Designing a minibinder against ribonuclease H

The target is ribonuclease H from Prevotellaceae: MTQDTSTYYVWIGGSCDYGHKERTGGAAVVIEHNGNIISRDVISDLHTTEFRMMLTLMIKVMQEIQEGSDILFLTNAAYIQNFDKTPTAKSANPDLIIQCIKEKKRHNSVGVKIVQYHKSPLLIETHDRATEAMAKTRKEFLQKNK

The starting binder is: DDDDDEGLGDIYISDDEYKEAIKIVKEILKDKSYEVIKKKLKDLKKQKLSKVVRYVLAVIEFSIDDKLTPSDIKSVAIDHLERKYASRKLKR

Folding the sequences together gives this model.
């Protein structure tokens, strides 16, 4: 309640190219703490979805940030607000959501704030970096599998 | 060498193609029933479709598989189209 300057602000964007049979996906973060960018990261994978990429990177971030922190994810992907809702039999990605719940418990607070893409330069950067990583992953896969 | 440009969109989307794809997304997702949405997708796939429309139908299909709500699927599909359209314009 009195520690708002200590919050980790995590800009996160992701995508997946569903037009390619490989369904290459990616996600990227820019992490701010005390008004400074302290970290950037990107992941990419094949045969995935946008939601899976976002959840996977959120898990990685929660694991890497010091236990007991306040974390706020900033994104334009409204569906991410469900990252910590207990899965039912009808839920997609229940394994990743269970892991998100586990990692959230290691921290004082973990939340999501929905922001506008075109007004958020760091969010734009995350989407650009994710897209760049996806293209590289697909290129490497196609070269390796010729 | 088409393969050397790794992170940026590679398909030009005309203004007309973009507007058509947006209209189709909105029409498909007027209904909040997955069964109705899936039927609309199946019917559309019987037609000759542009690359842009085929792409956005795939976005919708995989978002259904991810159990996103119809409202979230609409937002995701429009977001994909807007980013691809804006990216192609900036490169021009």
């Amino acid at each position: 309640m009195t520690q708002d300057t200590s919050t980790y602000y995590v800009w996160i964007g992701g995508s997946c190219d569903y037009g390619h049979k490989e369904r290459t996906g990616g996600a990227a973060v820019v992490i701010e703490h005390n008004g400074n960018i302290i970290s950037r990261d990107v992941i990419s994978d094949l045969h995935t979805t946008e939601f899976r990429m976002m959840l996977t990177l959120m898990i990685k971030v929660m694991q890497e940030i010091q236990e007991g922190s306040d974390i706020l994810f900033l994104t334009n992907a409204a569906y991410i607000q469900n990252f910590d809702k207990t899965p039912t039999a009808k839920s997609a990605n229940p394994d990743l959501i269970i892991q998100c719940i586990k990692e959230k418990k290691r921290h004082n607070s973990v939340g999501v704030k929905i922001v506008q893409y075109h007004k958020s330069p760091l969010l734009i950067e995350t989407h650009d970096r994710a897209t760049e990583a996806m293209a590289k992953t697909r290129k490497e896969f196609l070269q390796k599998n010729k | 060498d088409d393969d050397d440009d790794e992170g940026l969109g590679d398909i030009y989307i005309s203004d007309d193609e973009y507007k058509e794809a947006i209209k189709i997304v909105k029409e498909i997702l007027k209904d909040k029933s997955y069964e109705v949405i899936k039927k609309k997708l199946k019917d559309l796939k019987k037609q000759k479709l542009s690359k842009v429309v085929r792409y956005v139908l795939a976005v919708i299909e995989f978002s259904i598989d991810d159990k996103l709500t119809p409202s979230d699927i609409k937002s995701v599909a429009i977001d994909h189209l807007e980013r691809k359209y804006a990216s192609r314009k900036l490169k021009r």

All structures and binding outcomes here are computed predictions, not laboratory measurements.

Q: What does Glu6→Lys/Asp72→Tyr/His80→Phe/Arg83→Lys do to the starting binder?

A: It brings a large predicted loss. In the starting binder, Asp72 rests against target Tyr79, while His80 touches target Tyr18 and hydrogen-bonds to target Glu50. Phenylalanine cannot make that bond, which may contribute, but the variant cannot be placed reliably on the target, so its contacts are unknown.

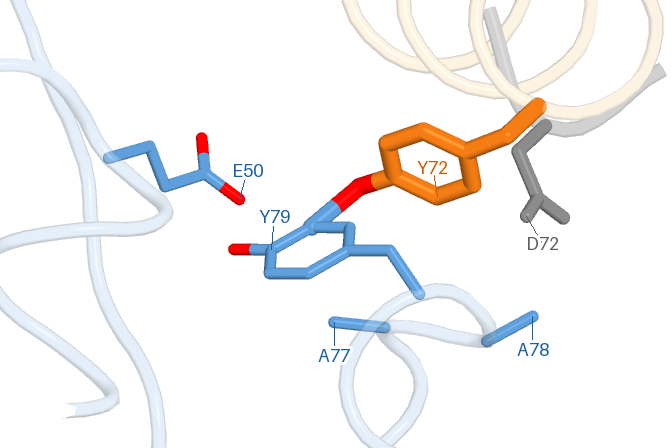
Binder Asp72→Tyr, with the old side chain gray, the new one orange and target residues, including Glu50 and Tyr79, blue. Each close-up shows one of several predicted models, with close polar atoms joined by dashes; the description keeps to bonds found in a majority of the models.

Q: How does Asp3→Glu/Glu6→Asp/Phe62→Tyr/Leu68→Asn fare?

A: It underperforms badly in silico, with no dependable binding position. Binder Asp3 and Glu6 have no lasting contacts to lose, but Phe62 lies against target Tyr18 and Arg23, and Leu68 against target Phe51 and Tyr79. A polar asparagine plausibly suits those last two rings less well than leucine.

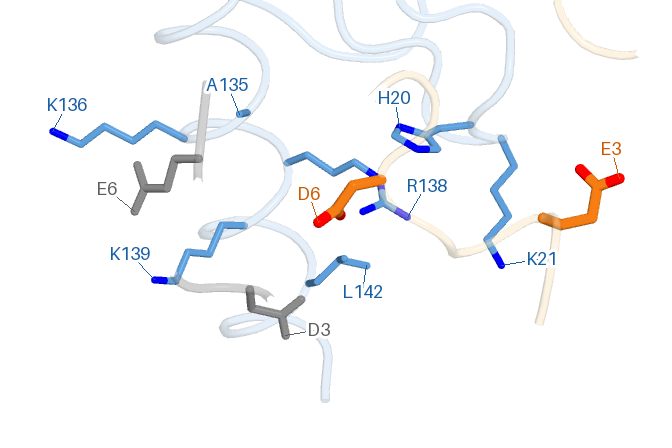
Binder Asp3→Glu/Glu6→Asp, overlaid on the earlier pose, near target His20, Lys21 and Arg138.

Q: What follows from Asp3→Arg/Glu6→Gln/Asp66→Ser/Arg83→His?

A: The variant is predicted to bind much more weakly, and its placement is uncertain. The original binder Asp66 hydrogen-bonds to target Thr49 and Asn93 and touches target Phe51. Serine is shorter and uncharged, so it might not sustain that arrangement.

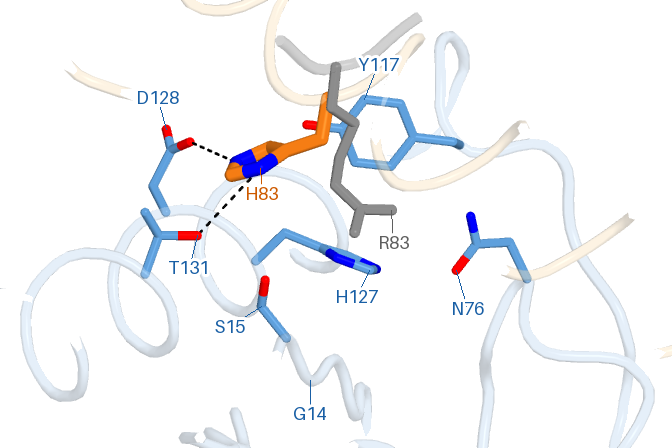
Binder Arg83→His near target Tyr117, His127 and Asp128.

Q: How does Glu6→Ile/Gly7→Asn/Val59→Leu/Asp72→Ile compare with the start?

A: It comes out behind in the prediction. Binder residues 6 and 7, previously without steady partners, only graze the target around Asp17. Binder Leu59 still meets target Tyr18, and Ile72 still meets target Tyr79. The larger hydrophobic side chains find no new partners, but the contacts do not explain the loss.

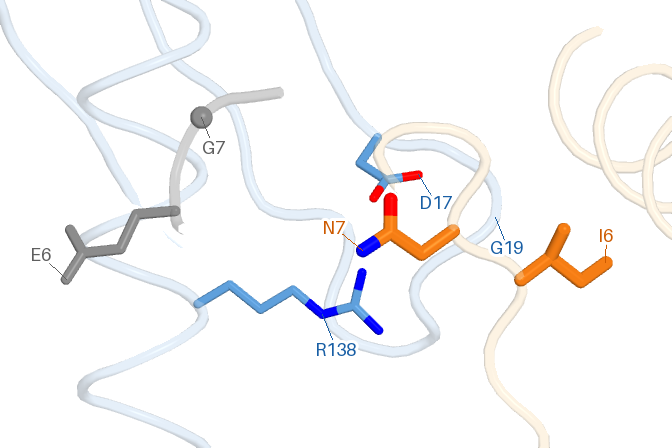
Binder Glu6→Ile/Gly7→Asn near target Asp17, Gly19 and Arg138, with the old binder overlaid on the new pose.

Q: What is the effect of Glu6→Asp/Gly7→Ala/Asp66→Glu/Leu68→Lys?

A: The predicted effect is strongly negative, and no trustworthy complex emerges. Binder Asp66 and Leu68 both contact target Phe51 beforehand. Lengthening one and putting a charge on the other may spoil the fit against this aromatic patch.

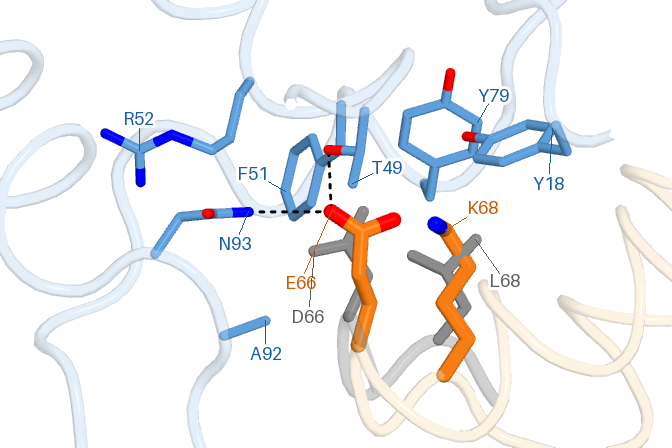
Binder Asp66→Glu/Leu68→Lys near target Thr49, Phe51, Tyr79 and Asn93.

Q: Where does Asp4→Ser/Asp66→Glu/Arg83→His leave the design?

A: It underperforms the start in silico. Binder Glu66 still touches target Thr49 but lacks both of aspartate's hydrogen bonds, suggesting that charge alone is not enough here. Binder His83 keeps arginine's contacts with target Tyr117 and His127, and residue 4 stays uninvolved. The binder also shifts, and its Asp79 loses a hydrogen bond to target Asn76.

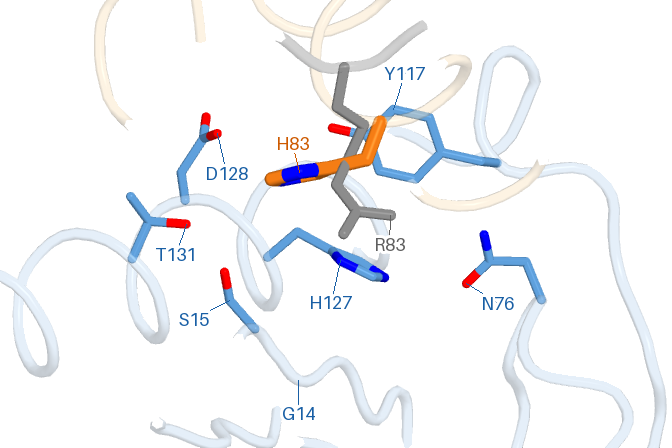
Binder Arg83→His with target Asn76, Tyr117 and His127.

Q: What happens with Asp1→Glu/Val59→Ala/Arg83→His?

A: This variant comes out ahead in the prediction and becomes the current lead, carrying all three replacements forward. In the binder's third helix, the smaller Ala59 still touches target Tyr18. In the fourth, His83 trades target Tyr117 and His127 for a hydrogen bond to target Asp128, whose carboxylate suits a histidine donor. Binder Glu1 has no steady partner.

New hydrogen bonds also join the binder's Leu8 backbone to target Asp17, and its His80 to target Ser15. No single replacement can take the credit, and His83 has already appeared in two losing rounds.

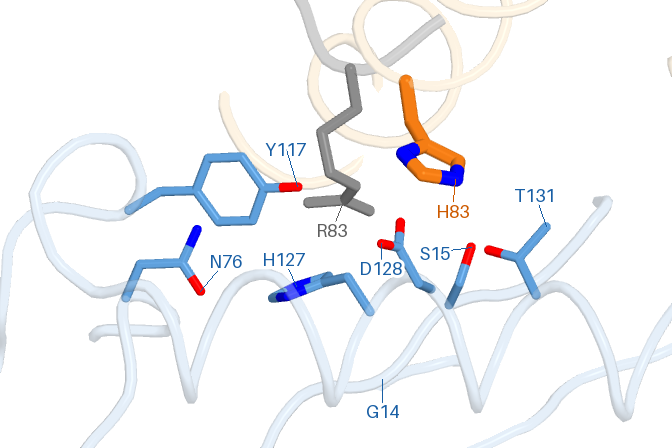
Binder Arg83→His with target Ser15, Tyr117, His127 and Asp128.

Q: How does the current lead respond to Glu1→Lys/Glu6→Arg/Phe62→Thr?

A: It suffers a large predicted loss. Binder Thr62 still reaches target Tyr18 and Arg23, but probably covers them less well than a phenylalanine ring. Binder Arg6 brings a like charge near target Arg138, and the hydrogen bonds to target Asp17 and Ser15 disappear.

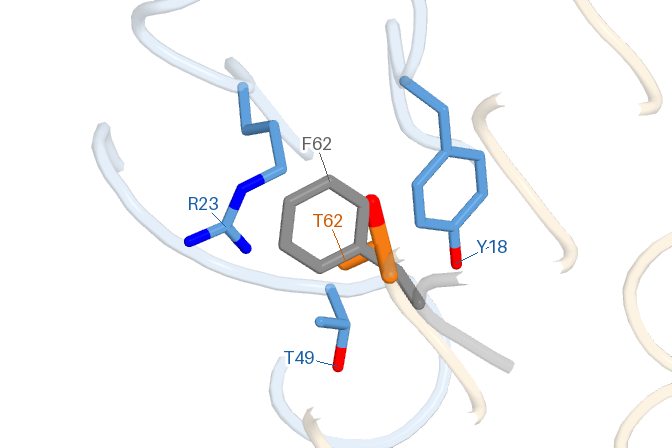
Binder Phe62→Thr near target Tyr18, Arg23 and Thr49.

Q: What comes of Asp4→Glu/Leu8→Met/Ala59→Asn/Asp66→Tyr?

A: The design falls far behind in the prediction and docks differently. Binder residue 59 leaves target Tyr18 for Ala78, while binder residue 66 leaves target Thr49 and Asn93 for Gln81 and Lys85. The bulkier side chains may not fit the earlier arrangement.

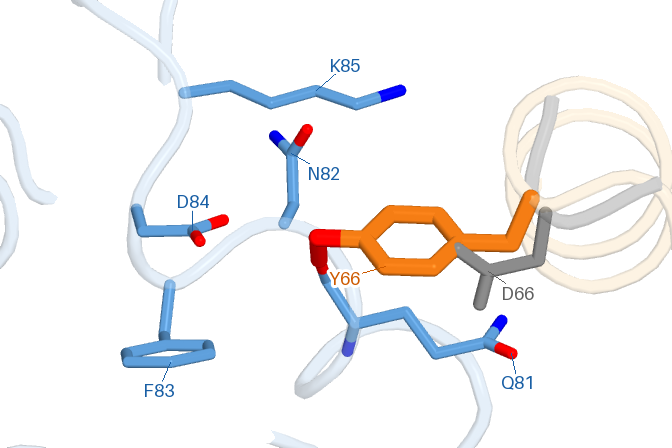
Binder Asp66→Tyr near target Gln81 and Lys85, with the old binder overlaid on the new pose.

Q: What about Asp5→Gln/Ser63→Met/His83→Asn?

A: Predicted binding is much weaker, with no reliable pose. In the current lead, binder Asp5 lies against target Lys21, so glutamine may remove a helpful charge pairing. Binder Met63 adds bulk where serine skims target Tyr18, and Asn83 may not reproduce histidine's bond to target Asp128.

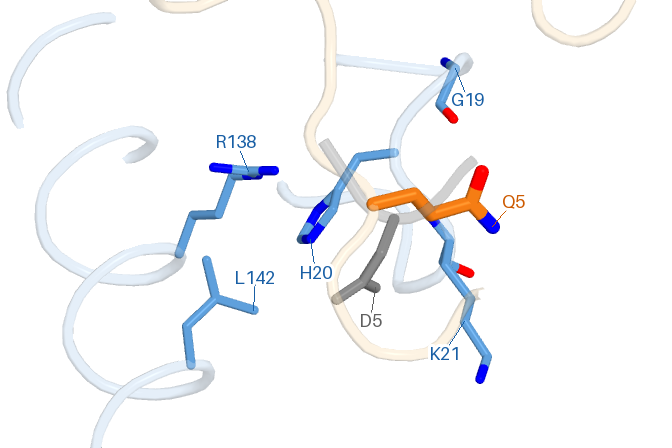
Binder Asp5→Gln, overlaid on the earlier pose, near target His20, Lys21 and Arg138.

Q: How does Glu6→His/Gly7→Phe/Ala59→Gly turn out?

A: It underperforms by a wide margin in silico. Binder Phe7 presses against target Asp17 and Arg138, which glycine only brushes, but the binder sits differently and Gly59 scarcely reaches target Tyr18. Losing alanine's methyl group could both thin that contact and loosen the helix.

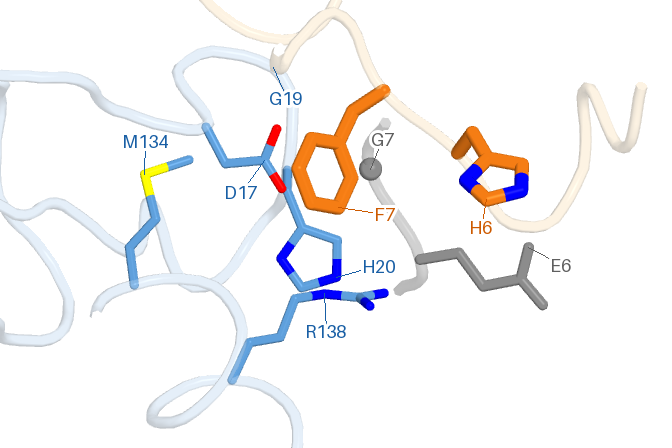
Binder Glu6→His/Gly7→Phe near target Asp17, His20 and Arg138.

Q: What does Asp5→Glu/Glu6→Asn/Tyr55→His/Ala59→Trp yield?

A: The predicted effect is sharply negative. Binder Trp59 gains a hydrogen bond to target Tyr18, yet the pose shifts and binder Ala58 and Val76 lose that ring. Binder His55 retains only a trace of tyrosine's contact with target Asp17 and Tyr18, and binder residue 5 loses its backbone hydrogen bonds. One new bond seems a poor exchange for all this.

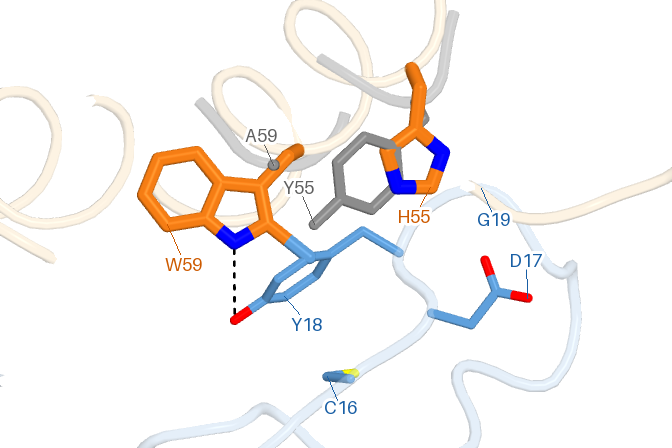
Binder Tyr55→His/Ala59→Trp near target Asp17, Tyr18 and Gly19.

Q: How does Gly9→Asn/Ala58→Val/Leu68→Phe compare with the current lead?

A: It trails far behind in the prediction, without a credible docked structure. Binder Ala58 sits against target Tyr18, and Leu68 against target Phe51 and Tyr79. Both replacements there are hydrophobic but larger, so shape may matter as well as greasiness.

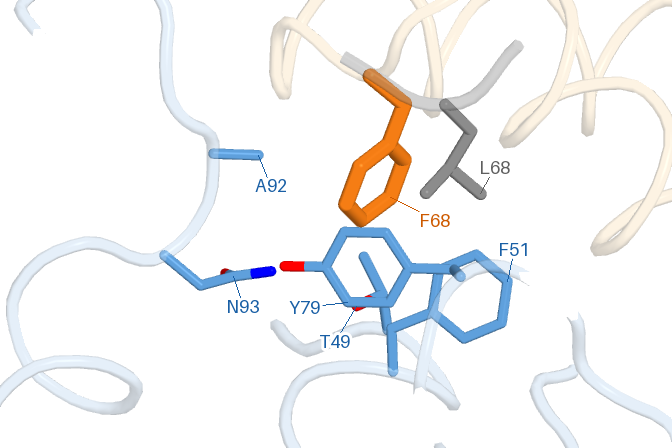
Binder Leu68→Phe near target Phe51, Tyr79 and Ala92.

Q: What results from Glu6→Asp/Asp66→Ile/Asp72→Met?

A: The result is a large predicted loss, and the binding position is unresolved. An isoleucine side chain cannot make binder Asp66's hydrogen bonds to target Thr49 and Asn93. The effect of binder Met72, replacing an aspartate beside target Tyr79, cannot be separated from that.

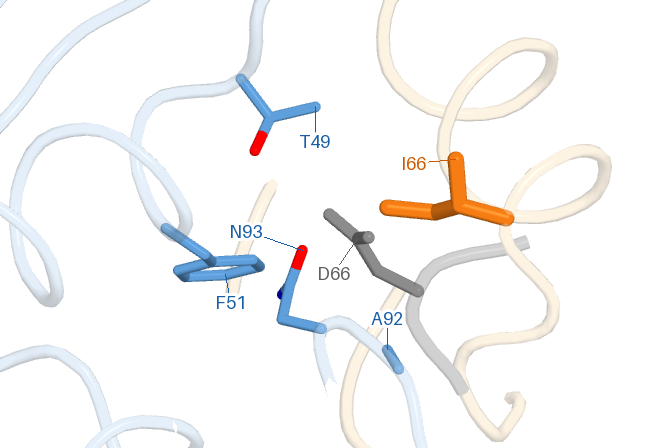
Binder Asp66→Ile near target Thr49, Phe51 and Asn93.

Q: How does the design take Glu6→Lys/Leu8→Phe/Ala58→Pro/Val76→Asp?

A: It is predicted to bind far more weakly and cannot be positioned with confidence. Proline may distort the binder's third helix where Ala58 meets target Tyr18. Binder Asp76 also puts a charge where valine contacts the rings of target Tyr18 and Tyr79.

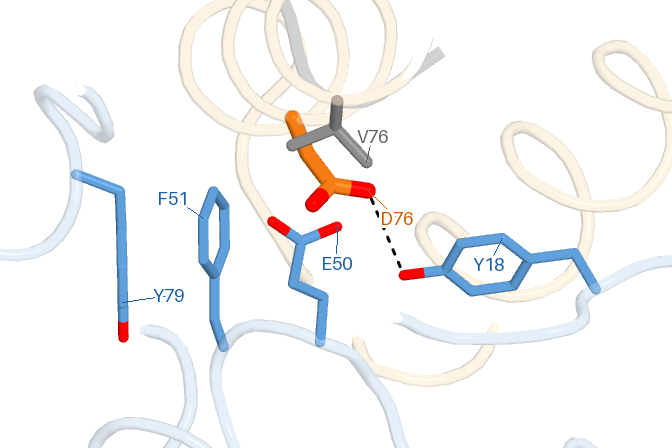
Binder Val76→Asp near target Tyr18, Glu50, Phe51 and Tyr79.

Q: What follows from Asp31→Ser/Ala58→Asn/Val76→Ala/Ala86→Val?

A: A large predicted gain makes this the current lead, with all four replacements kept. Binder Asn58 preserves alanine's contact with target Tyr18, and its amide adds a hydrogen bond to that residue's backbone. The smaller binder Ala76 exchanges target Tyr18 and Tyr79 for Phe51. Binder Val86 offers more hydrophobic surface and reaches target Tyr117 and His118, where alanine has no steady contact. Binder residue 31 stays out of the interface.

As the pose shifts, binder Tyr55 bonds to the backbone of target Cys16, and binder His80 returns to target Tyr18. Binder Asp5, Leu8 and Asp66 lose hydrogen bonds to target Arg138, Asp17 and Thr49, respectively. A better fit of the two helices may outweigh those losses, though no replacement is tested alone.

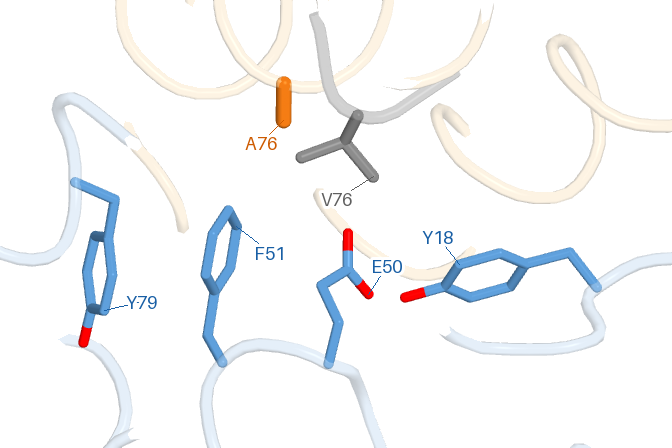
Binder Val76→Ala near target Tyr18, Glu50, Phe51 and Tyr79.

Q: What does Asp4→Glu/Lys67→Trp/Asp79→Asn/Leu90→Met do?

A: It underperforms heavily in silico. Binder residue 4 loses its salt bridge to target Arg138 despite keeping its charge. Binder residues 67 and 79 remain marginal contacts, and Met90 meets target Ile124 as leucine does. The binder shifts, taking its Tyr55 and Asn58 off target Tyr18, which may account for much of the loss.

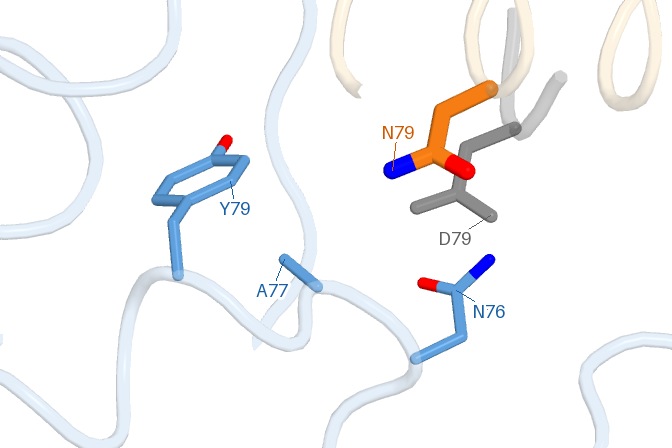
Binder Asp79→Asn near target Asn76, Ala77 and Tyr79.

Q: How does Ala59→Ser/Asp66→Leu/Glu82→Gln fare?

A: It comes out far behind in the prediction, with no convincing pose. Serine adds polarity where binder Ala59 meets target Tyr18, and glutamine removes a charge beside target Tyr117. Binder Asp66 now only skims target Thr49 and Ala92, so its contacts say little about what leucine costs.

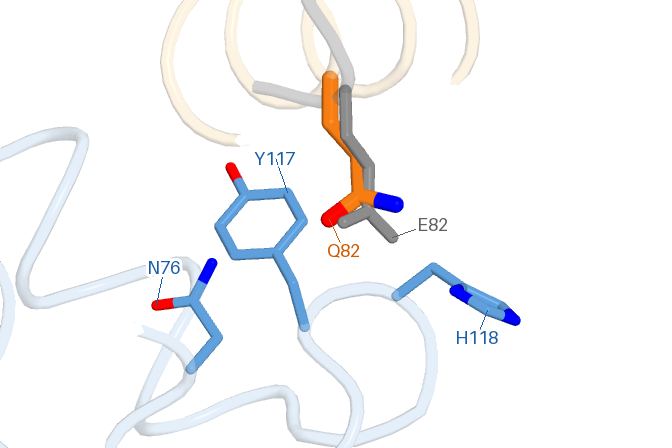
Binder Glu82→Gln near target Asn76, Tyr117 and His118.

The best design overall carries Asp1→Glu/Asp31→Ser/Ala58→Asn/Val59→Ala/Val76→Ala/Arg83→His/Ala86→Val and is predicted to bind much more tightly than the start.

Its sequence is: EDDDDEGLGDIYISDDEYKEAIKIVKEILKSKSYEVIKKKLKDLKKQKLSKVVRYVLNAIEFSIDDKLTPSDIKSAAIDHLEHKYVSRKLKR

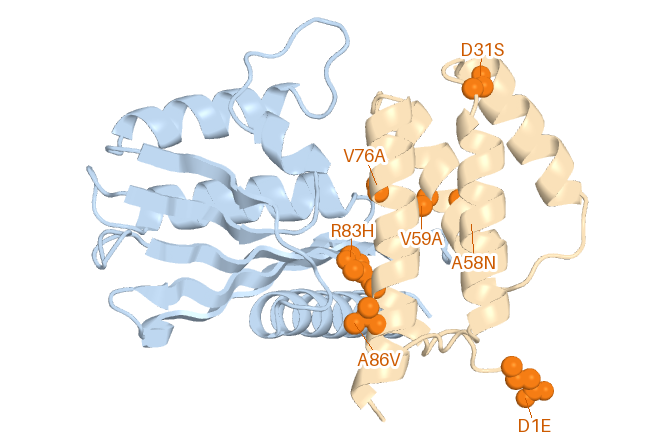
The final complex, with the target pale blue, the binder pale orange and side chains that differ from the start as orange spheres.

The predictions favor a binder that surrounds target Tyr18, using aromatic rings at binder positions 55 and 62, a backbone-bonding asparagine at 58 and a small alanine at 59. Binder His80 joins them and hydrogen-bonds to target Glu50. Against target Phe51 and Tyr79, the favored binder presents Leu68, Asp72 and a compact Ala76. Farther along, its Glu82, His83 and Val86 gather around target Tyr117, with His83 bonding to target His127 and Leu90 covering target Ile124. Binder Asp4 supplies a salt bridge to target Arg138.

The predictions disfavor designs with larger, polar or glycine replacements for binder Ala59, valine or proline at 58, a charge at 76, or any tested replacement of Phe62, Asp66 or Leu68. Because every round changes several residues, these preferences describe combinations more securely than single positions.